Side-chain replacements in a minibinder against thymidylate kinase

Target, a thymidylate kinase from Bacillota: MAYVITFEGIDGTGKGTQMDRLAASLNARGLRVKVLSFPIYDSFFGSEVGAFLTGRDGVRADTVDGKSMALWFALDRFEAFRRFDMSDCDVLLINRYVLSNAVYQSIRDCDLGKPDLLDFILSLEHEHFGIPRPDLILLFDMDLEAAANNVDRKGFRDYVGNGRDIYESIPAIQLRAREKYLAYAARLDSVSVIPCMEGGRLKSIDEIGALVDAAVAERLPIV

Starting binder, 65 residues: KRRIRISKRSITNPDGFRKLRPSINALDFSDEPLAVAIGLALLGALDDDDDDDDDDDEVEIEIEE

Predicted structure:
Amino acid sequence: MAYVITFEGIDGTGKGTQMDRLAASLNARGLRVKVLSFPIYDSFFGSEVGAFLTGRDGVRADTVDGKSMALWFALDRFEAFRRFDMSDCDVLLINRYVLSNAVYQSIRDCDLGKPDLLDFILSLEHEHFGIPRPDLILLFDMDLEAAANNVDRKGFRDYVGNGRDIYESIPAIQLRAREKYLAYAARLDSVSVIPCMEGGRLKSIDEIGALVDAAVAERLPIV
Amino acid sequence: KRRIRISKRSITNPDGFRKLRPSINALDFSDEPLAVAIGLALLGALDDDDDDDDDDDEVEIEIEE
């Protein structure tokens, strides 16, 4: 049975770099590692998710009810795991997974006074669609207030993609997502929070990597 | 009552899917069983083997309002 490690957090935290670093380290130790990144934009349901995220066909993800949008994201994963063979890997690394769905789809609904979607989404994806539960969730956390004070926030706040991924182009969504991630981490036993900042300074790739290595060693007895 | 019909043809035909997508987005998924039923029907339709489906294998889901 493969160990499942997921990489979660807001955009810009270096999740992909840390995932590549961990994959190389595990491979060097003789483990067979597979990697998935969601959404899978060239799949049937992943391409629909991409359309919603860019507003193609006139329907933007932030205008759709959170449960409906959660279903489209869940189908992207469900499609992938119906055909994915886990029997030939020791570790599966996943860049964005079920927790991303819970976080991002809850923001709009909670702003409208609706319940958050964590329990609905965990049940839909893990209980009903049966996709694997992660053994470890690495949550990469960045203190945006500290980063904003030390980095030119004019560049960050002035960046608005025209027709790009709406979650990436709206800084307020990223701040709300960070809050949701931390709230959900307190409810889940499998989450390890990786603090990416030290004071006002972004930690180096190696400093963050050392924290990742420690979290993996603590949770996974053979690695 | 509303009815949503899902088949391989309805999701692979661009005109059909263009109509199906907004119908799914308009559903109230306050009950998990409806979301599950729609998801299973959509994935089942996508995975369907066209060689065996000269007949239209349609799943119809009745929506209580």

The site is a largely helical surface of the target. Its F44, F45, F52, L71, W72, L75, F78 and F120 offer nonpolar packing, flanked by the charged E48, D57, K67, E79, R82 and R83. The binder meets it mainly with its second and third helices and the loop between them. All structures and changes in binding described here are predictions, and none has been measured. Each step makes replacements in the binder and is compared with the reference, the best design up to that point.

Step 1 makes I11M, N25R and D47W. I11 rests on target F44, N25 touches target F52 and V64 and hydrogen-bonds to S68 and W72, and D47 forms salt bridges with target R82 and R83. The variant comes out behind in the prediction and cannot be placed reliably. Losing the compact asparagine or the acid could each be responsible.

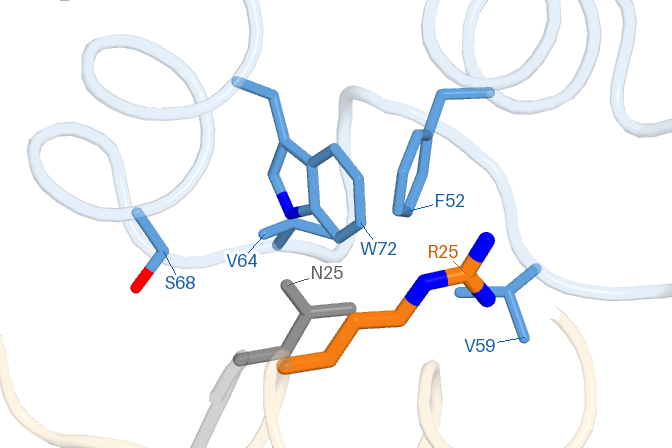
N25R near target F52, V64, S68 and W72, with the old side chain gray, the new one orange and target residues blue. Each close-up shows one of several predicted models, with close polar atoms joined by dashes; only those that persist from model to model count as bonds in the text.

Step 2 combines E32Q, A35E and L42I. E32 and A35 lie against target F120, E32 also hydrogen-bonds to target S123, and L42 sits among target F45, W72 and L75. The set is predicted to destabilize the complex, and no dependable pose emerges. Isoleucine branches closer to the backbone than leucine and may fit poorly, while A35E brings charge to an aromatic face.

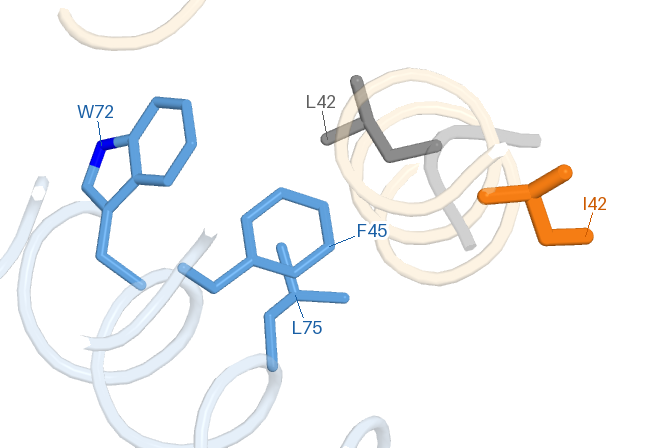
L42I, overlaid on the earlier pose, with target F45, W72 and L75.

Step 3 introduces I38Y, L40A and L42N, at positions that contact target L71, F78 and the F45, W72 and L75 cluster, respectively. The prediction puts this variant behind, with its placement uncertain. Enlarging, shortening and making polar these nonpolar side chains all at once probably spoils the third helix's fit.

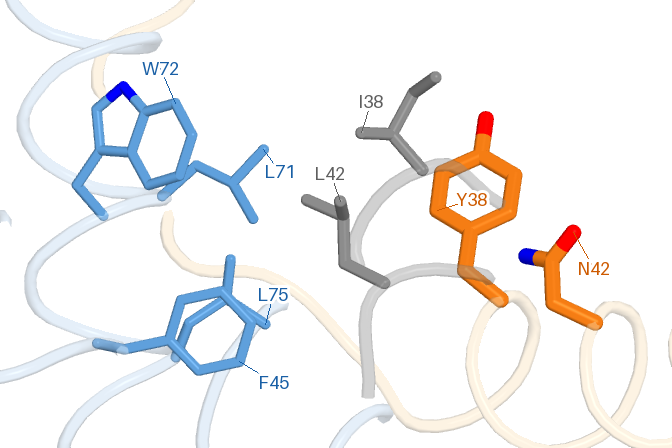
I38Y and L42N, overlaid on the earlier pose, with target F45, L71, W72 and L75.

Step 4 makes N25P, A35D and L46F. N25 hydrogen-bonds to target S68 and W72, A35 meets target F120, and L46 lies against target F44, F45 and E79. Destabilization is predicted, without a trustworthy pose. Proline may distort the helix, aspartate puts charge beside a ring, and phenylalanine may be too bulky.

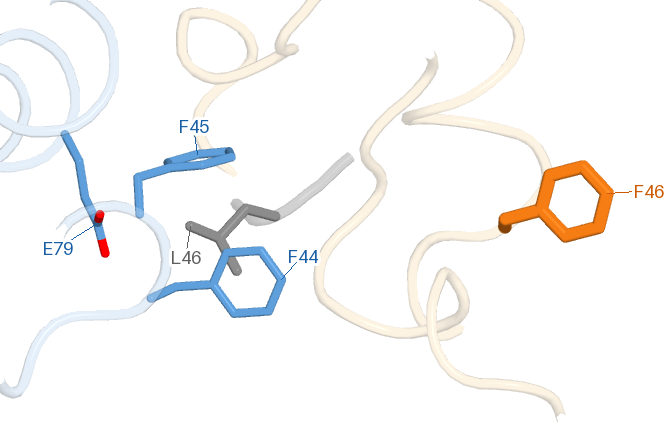
L46F, overlaid on the earlier pose, with target F44, F45 and E79.

Step 5 tests F17Y, G39A and L43H. F17 contacts target F44, E48 and W72, G39 grazes target L71, L75, F78 and F129, and L43 lies along target F78, E79 and R82. The variant comes out behind in the prediction, and its position is unresolved. Added polarity, or a methyl group where glycine allows close approach, might explain this.

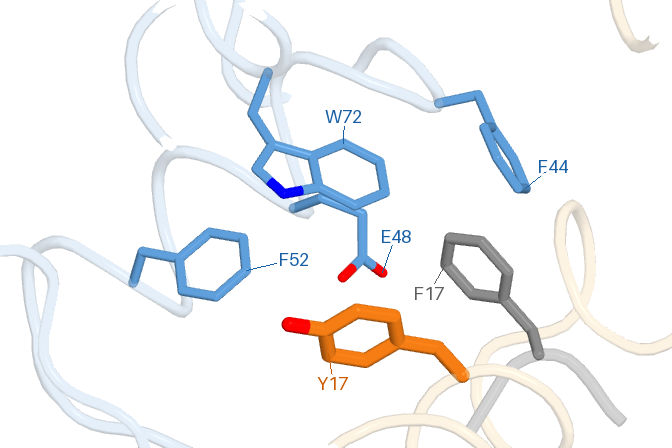
F17Y, overlaid on the earlier pose, with target F44, E48, F52 and W72.

Step 6 makes L40F, at a leucine that touches target F78. This replacement is predicted to stabilize the complex and gives a new reference. F40 keeps the same partner, while binder R21 loses contact with target F52. The gain belongs to L40F alone, plausibly because a ring offers target F78 a broader surface.

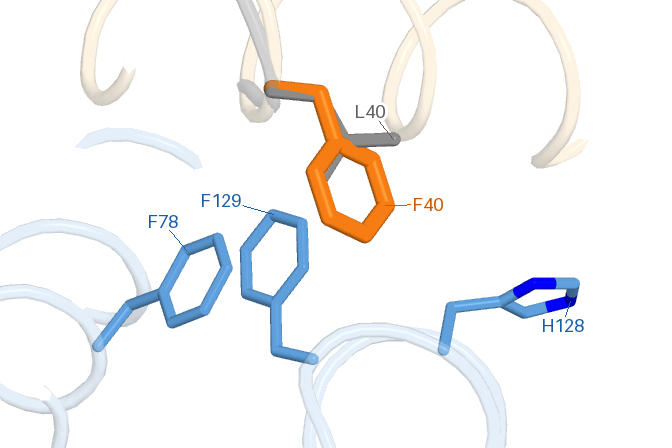
L40F with target F78, H128 and F129.

Step 7 combines P33E, L34E and V36A. Only V36 has a steady partner, target H128. The variant comes out ahead in the prediction and becomes the reference. E33 and A36 both touch target H128, and E34 stays free. Binder E32 gains packing against target S123 and L124 and binder R21 regains target F52, although binder F29 and L46 lose target S68 and E79, respectively. A smaller residue at 36 may let the helix settle closer, but its share cannot be separated.

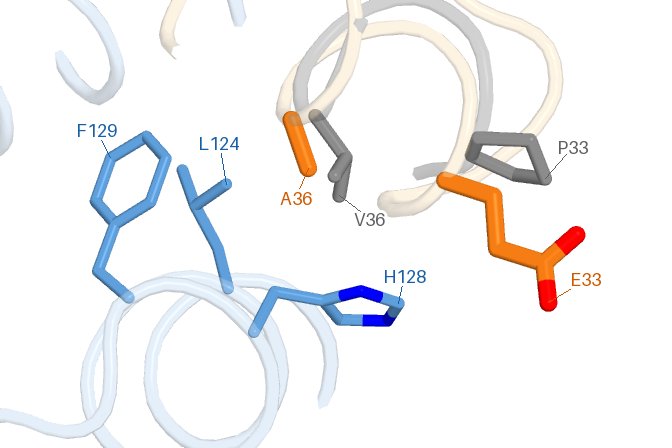
V36A and P33E with target L124, H128 and F129.

Step 8 makes D31S, D47E and D48S. D31 brushes target F120, D47 pairs with target R82 and R83, and D48 has no lasting partner. Stabilization is predicted, and all three are carried forward. E47 bridges only to target R82, the serines add no contacts, and binder L43 loses one with target F45. The contacts do not explain the gain, though glutamate generally suits a helix better than aspartate.

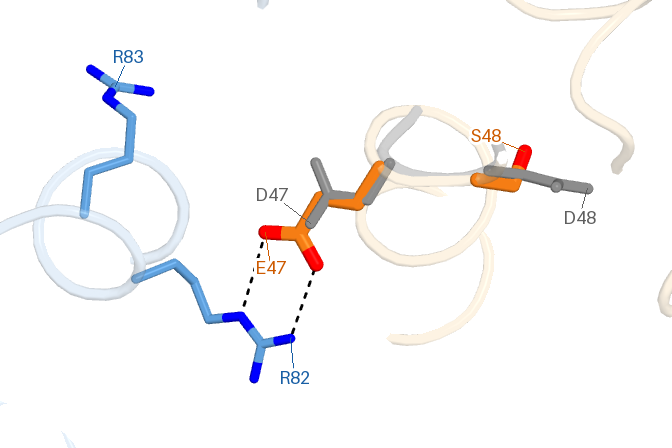
D47E and D48S with target R82 and R83.

Step 9 introduces D15E, I38V and D50A. I38 leans on target L71, and neither aspartate engages the target steadily. The prediction puts the variant ahead, so it replaces the reference. V38 still reaches target L71 and the other two remain free. Valine appears sufficient here, but the contacts give no reason for the improvement.

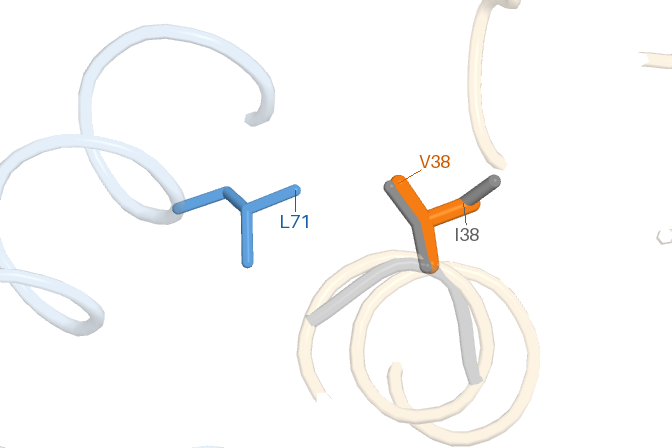
I38V with target L71.

Step 10 tests S23Q, E32P and L43Y. S23 has no steady partner, E32 spans target F120, S123, L124 and H128 with a hydrogen bond to S123, and L43 touches target F78, E79 and R82. Predicted binding is essentially unchanged, and the reference stays. P32 gives up the hydrogen bond and target H128, Y43 keeps leucine's partners, and Q23 is free. Binder I24 and L27 gain backbone hydrogen bonds to target S68, while binder R21 and L42 lose target W72, so gains and losses may cancel.

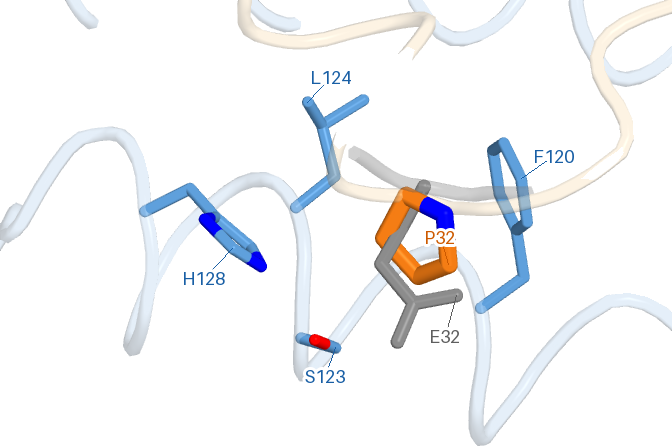
E32P with target F120, S123, L124 and H128.

Step 11 makes S31D, E32F and L42I. S31 skims target F120, E32 covers the target patch from F120 to H128, and L42 contacts target F45, W72 and L75. The set is predicted to destabilize the complex strongly, leaving no reliable pose. L42I recurs from step 2, which makes it a suspect, but both sets also alter position 32.

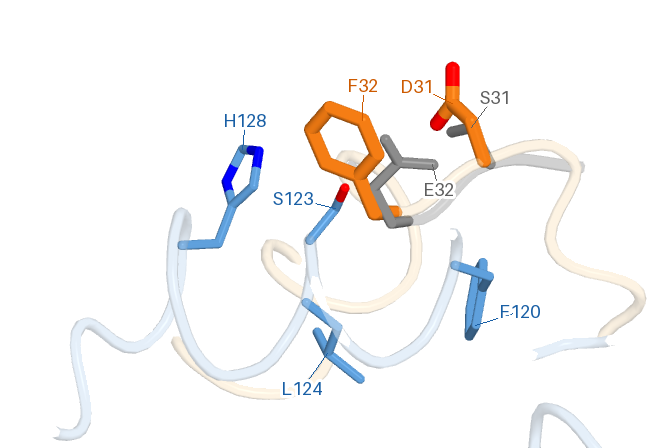
E32F and S31D with target F120, S123, L124 and H128.

Step 12 combines E32P and L43Y with D52P. E32 hydrogen-bonds to target S123, L43 lies on target F78, E79 and R82, and D52 makes no steady contact. The variant comes out level in the prediction and is not retained. P32 and Y43 pack as in step 10, P52 is free, and binder F40 and E47 lose target H128 and R82, respectively. The side-chain hydrogen bond at 32 seems dispensable, and proline is often tolerated at the start of a helix.

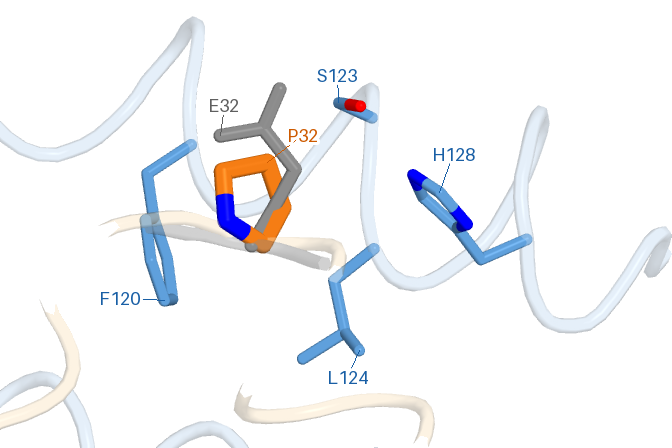
E32P with target F120, S123, L124 and H128.

Step 13 makes L27I, at a loop residue with no steady target contact. The variant falls far behind in the prediction and has no credible placement. Contacts cannot account for this, but branching near the backbone may disturb the loop or its packing within this version of the binder.

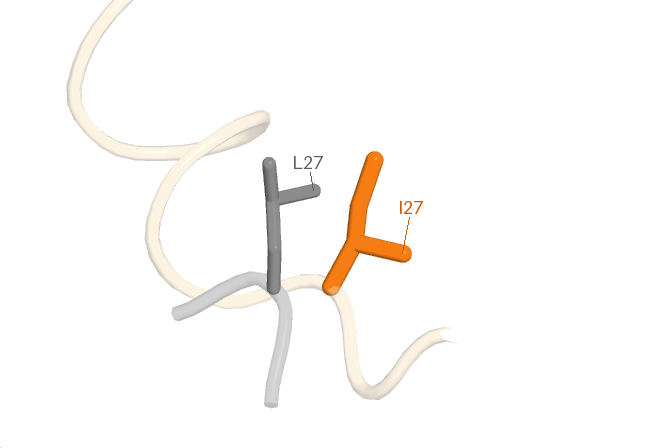
L27I, overlaid on the earlier pose.

Step 14 introduces A36L, F40Y and L46F. A36 touches target H128, F40 now reaches target F78, H128 and F129, and L46 meets target F44, F45 and E79. A large destabilization is predicted, with the pose in doubt. Every replacement adds bulk, so crowding is plausible. L46F also appears in step 4 but is never isolated.

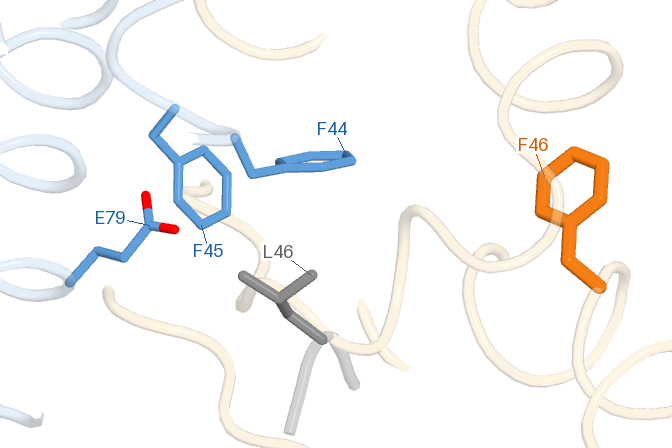
L46F, overlaid on the earlier pose, with target F44, F45 and E79.

Step 15 tests E32M, L43F and E47Y. E32 hydrogen-bonds to target S123, L43 contacts target F78, E79 and R82, and E47 pairs with that arginine. This variant comes out behind in the prediction. M32 loses the hydrogen bond and target L124, F43 keeps leucine's partners, and Y47 trades the salt bridge for packing and a hydrogen bond to target E79. Binder E33 and F40 both lose target H128. Looser packing there may contribute, as may removing the acids.

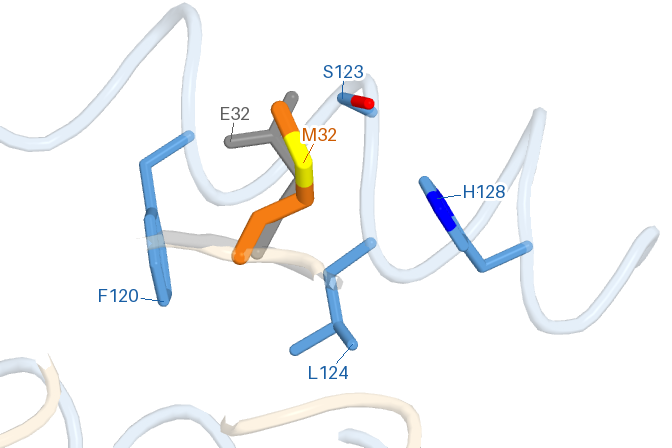
E32M with target F120, S123, L124 and H128.

Step 16 combines I4L, P22A and L27I, none at a position with a steady target partner. Together they are predicted to stabilize the complex and are carried forward. The backbones of binder I24 and I27 now hydrogen-bond to target S68, in place of that of binder N25. Binder D28 gains a salt bridge with target K67, and binder F29 regains target S68, while binder F40 loses target H128. Since L27I alone falls far behind, its effect depends on I4L, P22A or both. Removing the helical proline may let the adjoining loop accommodate isoleucine.

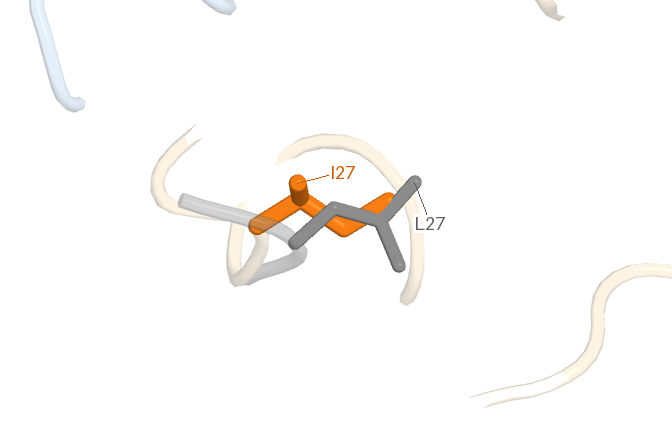
Close-up of L27I.

Step 17 makes L43Y, where leucine contacts target F78, E79 and R82. The prediction shows no appreciable change, and the reference stands. Y43 keeps those partners, while binder L46 and E47 lose target E79 and R82, respectively. There appears to be room for a ring here, but no net reward.

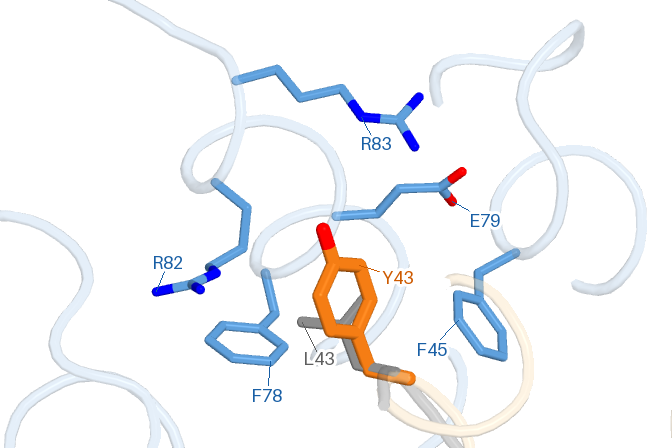
L43Y with target F78, E79 and R82.

Step 18 makes D28W, S30R and E33H. D28 pairs with target K67 while lying near the like-charged D65, S30 has no steady partner, and E33 touches target H128. The set is predicted to destabilize the complex greatly. The binder shifts, W28 and R30 find no lasting partners, and H33 only grazes target H128. Binder L42 loses target W72 and L75, and binder L43 loses target E79. Removing acids and adding an arginine near target K67 may dislodge the loop and, with it, the central packing.

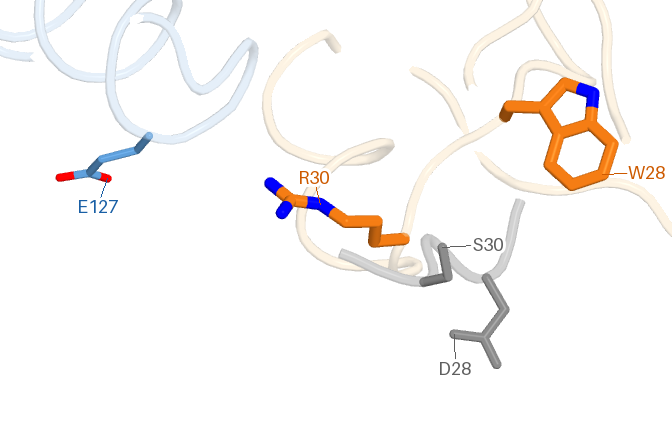
D28W and S30R, with the old binder overlaid on the new pose and target E127 drawn.

The best design overall is that of step 16, which accumulates the replacements of steps 6, 7, 8, 9 and 16. It comes out far ahead of the start in the prediction, with a confidently modelled interface.

Final binder: KRRLRISKRSITNPEGFRKLRASINAIDFSSEEEAAAVGFALLGALESDADDDDDDDEVEIEIEE

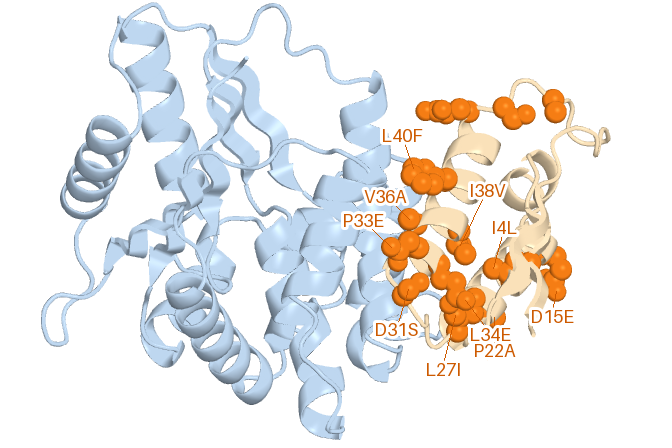
The final complex, with the target pale blue, the binder pale orange and side chains that differ from the start as orange spheres.

The predictions favor a closely fitted nonpolar core. Binder L42 and L46 cover the target surface around F44, F45, W72 and L75, supported by binder I11, F17 and I24. Binder F29 and V38 meet target L71, and phenylalanine at binder position 40 outperforms leucine against target F78. Binder position 43 accepts leucine or tyrosine, and 32 appears to accept glutamate or proline.

Around this core, the favored design pairs binder R21 with target E48 and D57, binder D28 with target K67, and binder E47 with target R82. Binder N25 hydrogen-bonds to target W72, and the nearby binder backbone engages target S68 and K67. The predictions argue against L27I without its companion replacements. Less firmly, because these are tested only in combination, they disfavor replacing binder N25 or L42, placing an acid at 35, adding bulk at 36, 38, 39 or 46, and exchanging the acid at 28 or 47 for an aromatic ring.